# Mutating a nanobody against a tetratricopeptide repeat protein

Target, a tetratricopeptide repeat protein from Actinomycetes: MMAEDLTRIYDRATFLFDNKEFVKAAELFAQLAQEEPDHLEVRMWLARAYYHSAQLGRAEEVLEAVVDRWPSEAYAHLLLARTLQRAGRADEGRQHLKIAEAMGLTE

Starting nanobody, numbered sequentially rather than by an antibody scheme: EVQLVESGGRLVRTGGSLRLSCAASGYTFRNVLLGWFRQAPGKEREVVAAIYPEDGVTWYADSVKGRFTISRDNAKNTVYLQMNSLKPEDTAVYYCARADGPSFDPSSPSSYHYWGQGTQVTVSS

Structure prediction before any mutation:
Amino acid sequence: MMAEDLTRIYDRATFLFDNKEFVKAAELFAQLAQEEPDHLEVRMWLARAYYHSAQLGRAEEVLEAVVDRWPSEAYAHLLLARTLQRAGRADEGRQHLKIAEAMGLTE
Amino acid sequence: EVQLVESGGRLVRTGGSLRLSCAASGYTFRNVLLGWFRQAPGKEREVVAAIYPEDGVTWYADSVKGRFTISRDNAKNTVYLQMNSLKPEDTAVYYCARADGPSFDPSSPSSYHYWGQGTQVTVSS
Repeated sequence: MMAEDLTRIYDRATFLFDNKEFVKAAELFAQLAQEEPDHLEVRMWLARAYYHSAQLGRAEEVLEAVVDRWPSEAYAHLLLARTLQRAGRADEGRQHLKIAEAMGLTE
Repeated sequence: EVQLVESGGRLVRTGGSLRLSCAASGYTFRNVLLGWFRQAPGKEREVVAAIYPEDGVTWYADSVKGRFTISRDNAKNTVYLQMNSLKPEDTAVYYCARADGPSFDPSSPSSYHYWGQGTQVTVSS
């Protein structure tokens, strides 16, 4: 896929996200993540889109990969903890919440 | 066209308080990372505080924790920095900044895509 095409998909995905079309935004961000698998920002957009569309299992999967690959991304730890809390599994997210807090994030 | 305009900077005494405002125009404010930075003469621009788009999540530099509070009013497209217990070392030009995506590092200037022109804060002894 050409770089110009990826830019257009990215712009459309963020536009959909801003308009709260989270399911559609997630579809495009998932496409971008396949084309650029090591792109942290795309994966964070994808996780946020899954989270806001209540696709909590998918959000968790993305965020677990993010914190494994980029353990210093504080927001990913926080969002993973929140995802697990919404899924009724808050205890599993406690360590991630502590990590985010130690990195300076405040709820 | 995105424009950021800071206001509220002035001369205050040590121990005083001041509230800075940053008005944004153009695209919607709701889903962006917003930050306040400062630059003292002869020093590099440094992060003061940042506020994430969702859930009111904030980040503060250690030097301002407990004294400064960042907040946002999405209806007014405005971000604020309430500064309490001001010290002479808080003297700087304060800049508002915006990132149009989830930022890795709210403390890095390179994470931000748009910047205001700055407002001067001077804290006298």

Every structure here, and every gain, loss or lack of change in binding, is computed rather than measured.

## Mutant 1

The model's verdict on Y to G at position 27 with E to D at position 54 is essentially unaltered binding. In the binder's CDR1 loop, Y27 rests against target D18 and hydrogen-bonds to it, and glycine gives up both contacts. In CDR2, D54 keeps what E54 has: a salt bridge to target R48 and hydrogen bonds to target H52 and Y75. The shorter acid apparently still reaches its partners. The starting design remains the baseline.

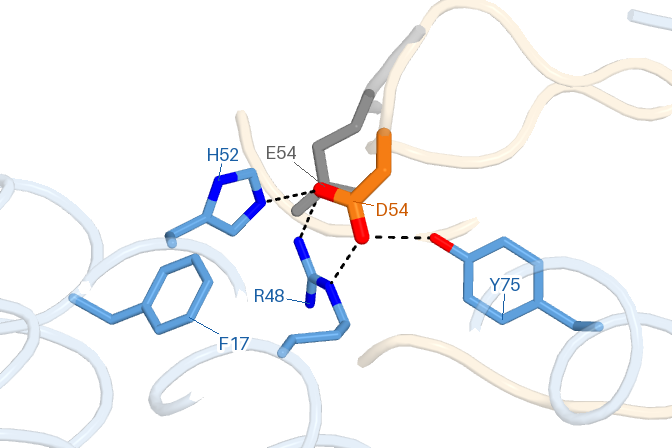
E to D at position 54, with the old side chain in gray, the new one in orange and target F17, R48, H52 and Y75 in blue. Each close-up shows one of several predicted models, with close polar atoms joined by dashes; only those that persist from model to model count as bonds in the text.

## Mutant 2

If F to Y at position 104 is introduced, binding is predicted to stay about the same. This CDR3 ring trades its contact with target L40 for one with target E73, while binder W59 gains a hydrogen bond to the backbone of target M103. The rearrangement brings no net advantage, and the baseline stands.

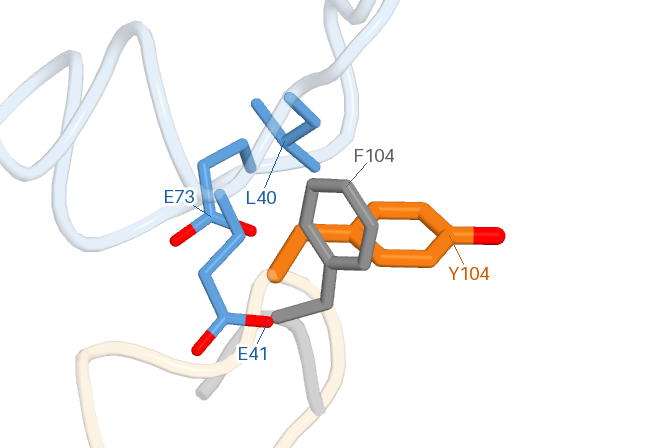
F to Y at position 104, beside target L40, E41 and E73.

## Mutant 3

The mutation under test is F to L at position 104, and the result is modelled to bind about as tightly as the baseline. Leucine keeps phenylalanine's contact with target L40 and also reaches target E73. An aromatic ring therefore seems unnecessary here, but the mutation is not carried forward.

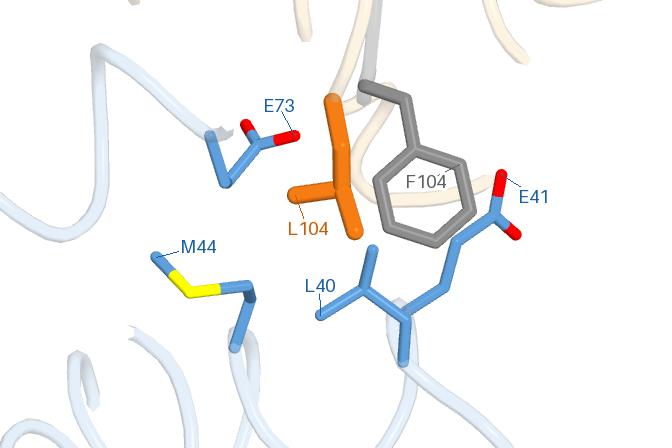
F to L at position 104, with target L40, E41, M44 and E73.

## Mutant 4

According to the prediction, E to F at position 54 appears to compromise binding. The mutant cannot be placed reliably on the target, so its contacts are unknown. Phenylalanine has no charge to pair with target R48 and no oxygen to accept hydrogen bonds from target H52 and Y75, which probably explains the loss. The binder keeps E54.

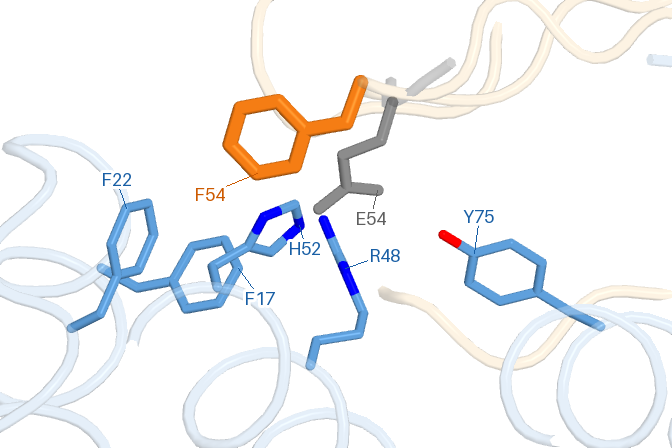
E to F at position 54, among target F17, F22, R48, H52 and Y75.

## Mutant 5

With T to L at position 28, the binder is predicted to grip the target far better. T28, in CDR1, has no consistent partner. L28 nestles against target T14, D18 and W45, and its backbone hydrogen-bonds to D18. Its neighbours gain too: binder Y27 now touches and hydrogen-bonds to target T14, and binder N31 hydrogen-bonds to target R48.

The larger, nonpolar leucine likely covers part of the tryptophan's surface and helps seat the whole loop. This mutant becomes the baseline.

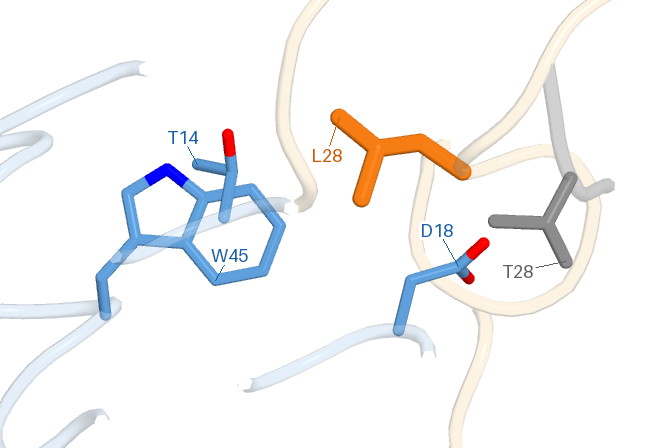
T to L at position 28, with target T14, D18 and W45 and the old binder superimposed on the new pose.

## Mutant 6

For Y to H at position 52 with D to R at position 100, the model returns severely impaired binding. In the baseline, binder Y52 lies against target Y75 and L105, while binder D100 only grazes target Y10 and W45. No trustworthy structure of the mutant complex emerges. Histidine may cover the hydrophobic patch less well, or the long, positive arginine may disrupt CDR3, but the two effects cannot be separated. Neither mutation is kept.

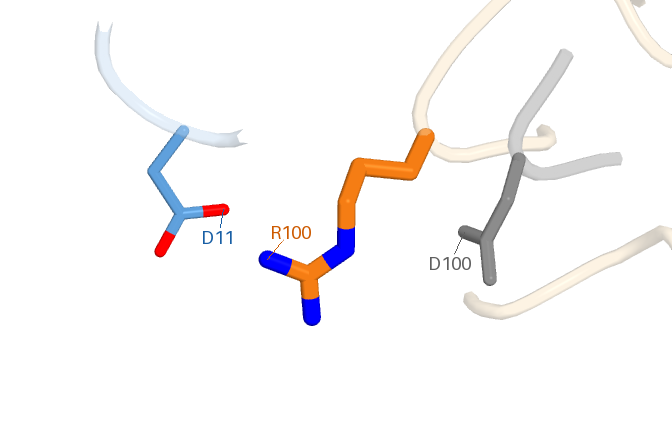
D to R at position 100, shown with target D11.

## Mutant 7

If Y to F at position 52 and F to G at position 104 are introduced together, binding is expected to improve. Binder F52 sits against target Y75 and L105 just as tyrosine does, so that contact needs no hydroxyl. Binder F104, which leans on target E41 in this baseline, gives way to a glycine that only brushes target E73. Binder N31 also loses a backbone hydrogen bond to target R48.

These contacts do not explain the gain, and neither mutation can claim it alone. Both enter the baseline.

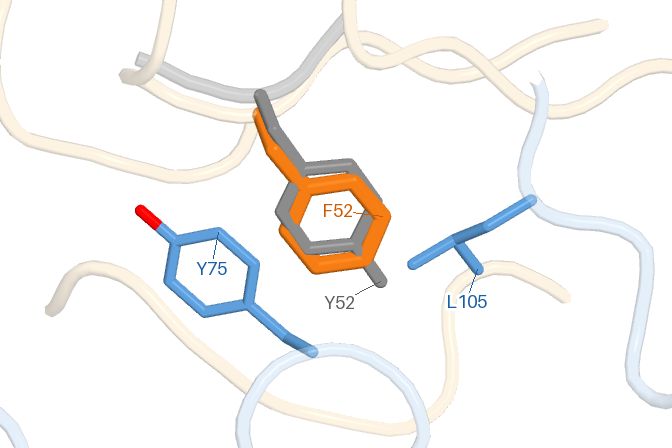
Y to F at position 52, next to target Y75 and L105.

## Mutant 8

Here the mutation is E to R at position 54, and it yields a far looser predicted binder than the baseline. The model finds no convincing bound arrangement. The mutation removes the acid that engages target R48, H52 and Y75 and would put a positive charge near R48, so attraction plausibly turns into repulsion. E54 stays.

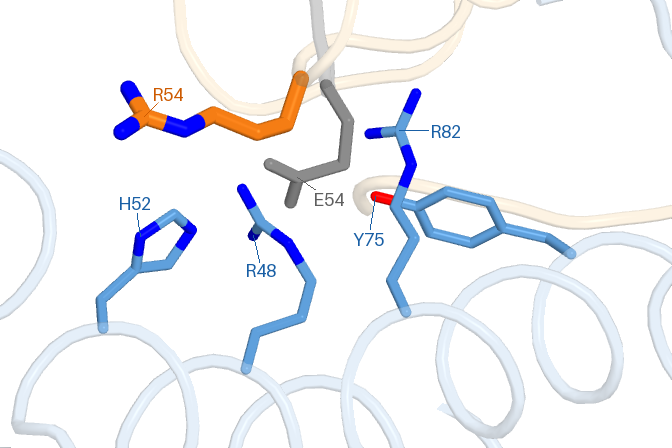
E to R at position 54, with target R48, H52, Y75 and R82 and the mutant superimposed on the baseline pose.

## Mutant 9

By the calculation, F to D at position 52 with S to P at position 103 appears to compromise binding badly. In the baseline, binder F52 covers target Y75 and L105, and binder S103 hydrogen-bonds to target E41 and touches target M44. The mutant's placement is too uncertain to read contacts from. Aspartate is a poor chemical match for a hydrophobic patch, and proline lacks both serine's hydroxyl and its backbone NH. Either could be responsible, and both are dropped.

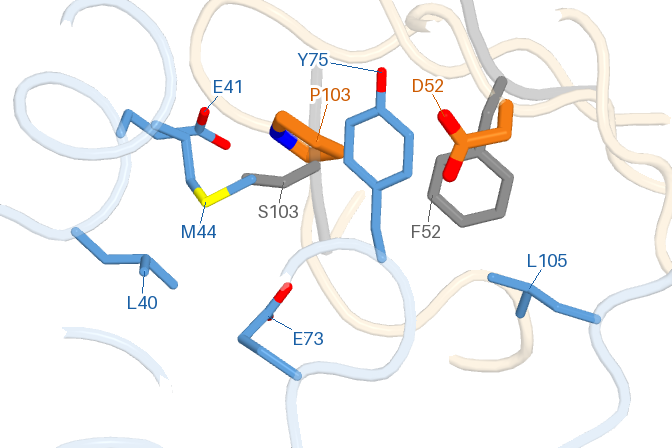
S to P at position 103 and F to D at position 52, superimposed on the baseline pose, with target L40, E41, M44, E73, Y75 and L105.

## Mutant 10

With D to E at position 55 and P to V at position 102, the modelled binder holds the target better. Binder D55 makes a backbone hydrogen bond to target R82, whereas E55 lies against that arginine. Binder P102 touches target E41, W45 and R48, while V102 fits against M44, R48 and Y75 and hydrogen-bonds to E41 through its backbone.

Elsewhere, binder L28 and N31 gain backbone hydrogen bonds to target D18 and R48, respectively, and binder E54 settles against target H52. In exchange, target R48 loses another hydrogen bond with N31 and its contact with binder P53, and binder S103 leaves target M44.

Replacing proline frees a backbone NH, which may help beside an acid such as E41, although the gain belongs to the pair. Both mutations join the baseline.

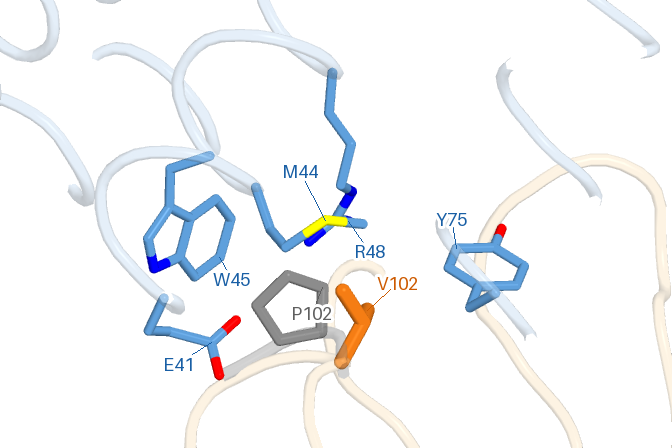
P to V at position 102, among target E41, M44, W45, R48 and Y75.

## Mutant 11

The computed result for G to N at position 101 is greatly impaired binding. Binder G101 skims target E41 and W45, and asparagine presses more fully on W45. Binder E55 gains a backbone hydrogen bond to target R82, but E54 loses its packing against target R48 and its backbone hydrogen bond to target Y75, and binder W59 comes off target L105. A side chain here may shift the binder enough to loosen CDR2. The baseline retains glycine.

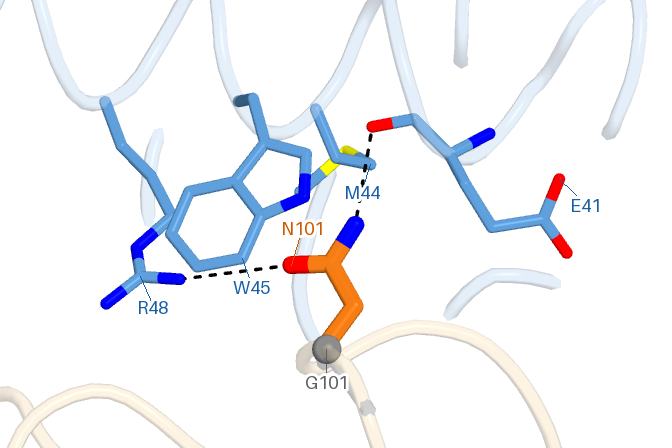
G to N at position 101, with target E41, M44, W45 and R48.

## Mutant 12

If the binder takes L to K at position 28 and P to T at position 106, binding is predicted to weaken. K28 forms a salt bridge with target D11 and both touches and hydrogen-bonds to target T14, but it abandons leucine's contacts with target D18 and W45. Binder P106 has only a glancing contact with target L105, and threonine has no lasting one.

Binder Y27 also lets go of target T14 and D18, while binder E54 and E55 pick up contacts with target Y75 and R82. A new salt bridge may be poor payment for lost hydrophobic packing, though removing the proline could also matter. Neither mutation is retained.

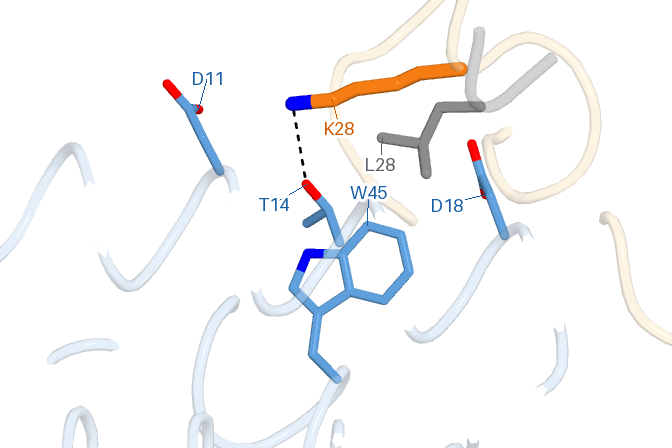
L to K at position 28, beside target D11, T14, D18 and W45.

## Mutant 13

The pair under evaluation is R to S at position 30 and F to Y at position 52, and predicted binding roughly matches the baseline. Serine forfeits binder R30's hydrogen bond to the backbone of target D18, while tyrosine keeps phenylalanine's contacts with target Y75 and L105. Unless the two effects cancel, either ring serves, which hints that the glycine mattered more in mutant 7. The baseline is unchanged.

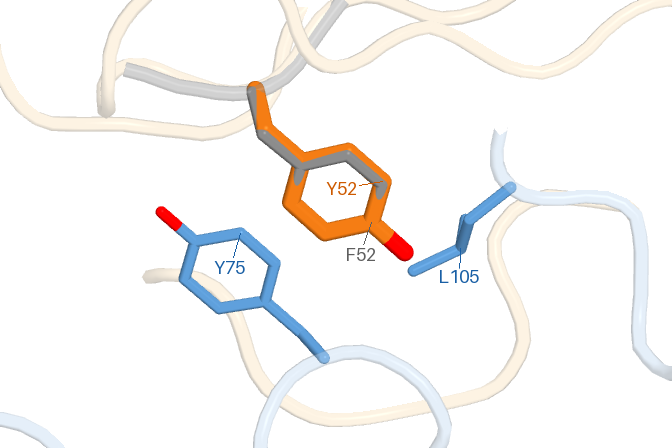
F to Y at position 52, with target Y75 and L105.

## Mutant 14

In the model, V to I at position 57 appears to be neutral. This CDR2 valine already touches target Y75, L78 and L105. Isoleucine keeps those contacts and extends to target T106 and E107. The extra reach may add little because valine already covers the useful nonpolar surface. V57 is kept.

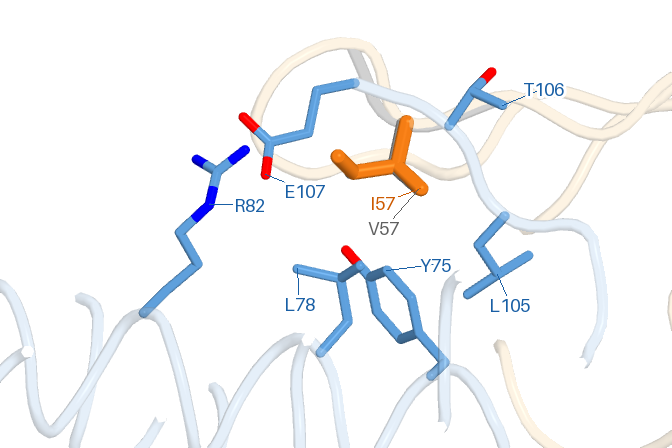
V to I at position 57, among target Y75, L78, R82, L105, T106 and E107.

## Mutant 15

With G to Q at position 104, the binder's predicted grip is far worse. In the current baseline, binder G104 makes a backbone hydrogen bond to target E73. Glutamine loses it and scarcely reaches target E41. Binder Y27 also detaches from target T14 and D18, although binder E54 and E55 gain contacts with target Y75 and R82.

Size alone is an incomplete explanation, since phenylalanine, tyrosine and leucine perform alike in the starting design. The loop, now carrying V102, may depend on a shape that glycine adopts more easily. Glycine stays.

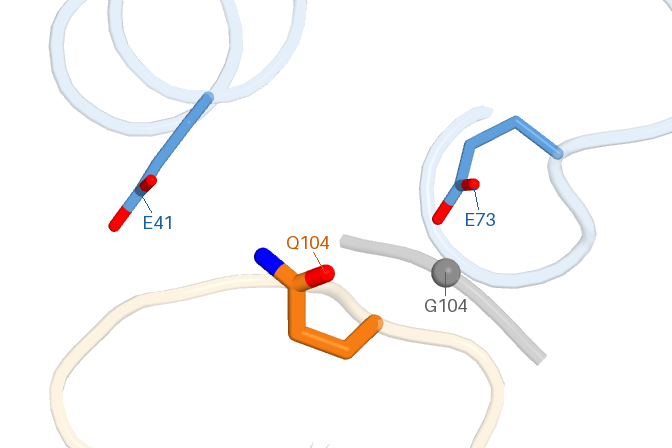
G to Q at position 104, shown with target E41 and E73.

## Mutant 16

For Y to H at position 27, the model reports about the same binding. Binder Y27 hydrogen-bonds to target T14 and rests on T14 and D18, whereas histidine only brushes D18. Binder L28 also loses contact with target W45. As in mutant 1, the tyrosine's contacts seem to count for little. The baseline keeps Y27.

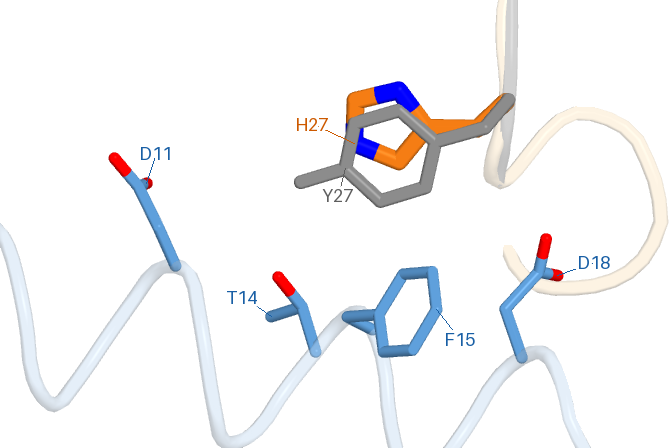
Y to H at position 27, near target D11, T14, F15 and D18.

## What this target wants from a binder

The best design overall is mutant 10, which has a confidently modelled interface and is predicted to bind far better than the start. It carries T to L at position 28, Y to F at position 52, D to E at position 55, P to V at position 102 and F to G at position 104.

Final sequence: EVQLVESGGRLVRTGGSLRLSCAASGYLFRNVLLGWFRQAPGKEREVVAAIFPEEGVTWYADSVKGRFTISRDNAKNTVYLQMNSLKPEDTAVYYCARADGVSGDPSSPSSYHYWGQGTQVTVSS

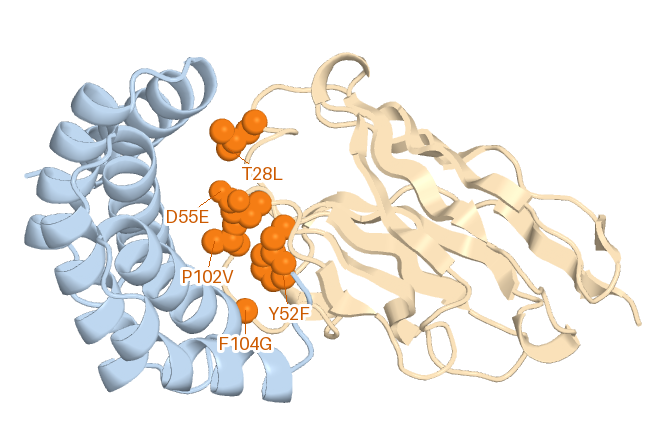
The final complex, with the target in pale blue, the binder in pale orange and the side chains that differ from the start as orange spheres.

In CDR1, the predictions favor a hydrophobic side chain at position 28, where leucine meets target T14, D18 and W45. This is the only gain traced to a single mutation. Binder N31 adds hydrogen bonds to target D18 and R48, while positions 27 and 30 appear tolerant.

In CDR2, they favor an acid at position 54 for target R48, H52 and Y75, phenylalanine or tyrosine at 52, and valine or isoleucine at 57. The last two positions together cover target Y75, L78 and L105. Binder T58 and W59 hold the target's stretch from M103 to T106, though neither is tested by mutation.

In CDR3, they favor glycine at positions 101 and 104, flanking V102 and S103, which both hydrogen-bond to target E41. The case for those middle two residues rests on paired mutations.

The predictions argue against phenylalanine or arginine at binder position 54, asparagine at 101 and glutamine at 104. Less certainly, because each comes with a second mutation, they disfavor lysine at 28, histidine or aspartate at 52, arginine at 100, proline at 103 and threonine at 106. Overall, they reward matching the local chemistry and keeping side chains small where CDR3 meets the target, more than simply adding contacts.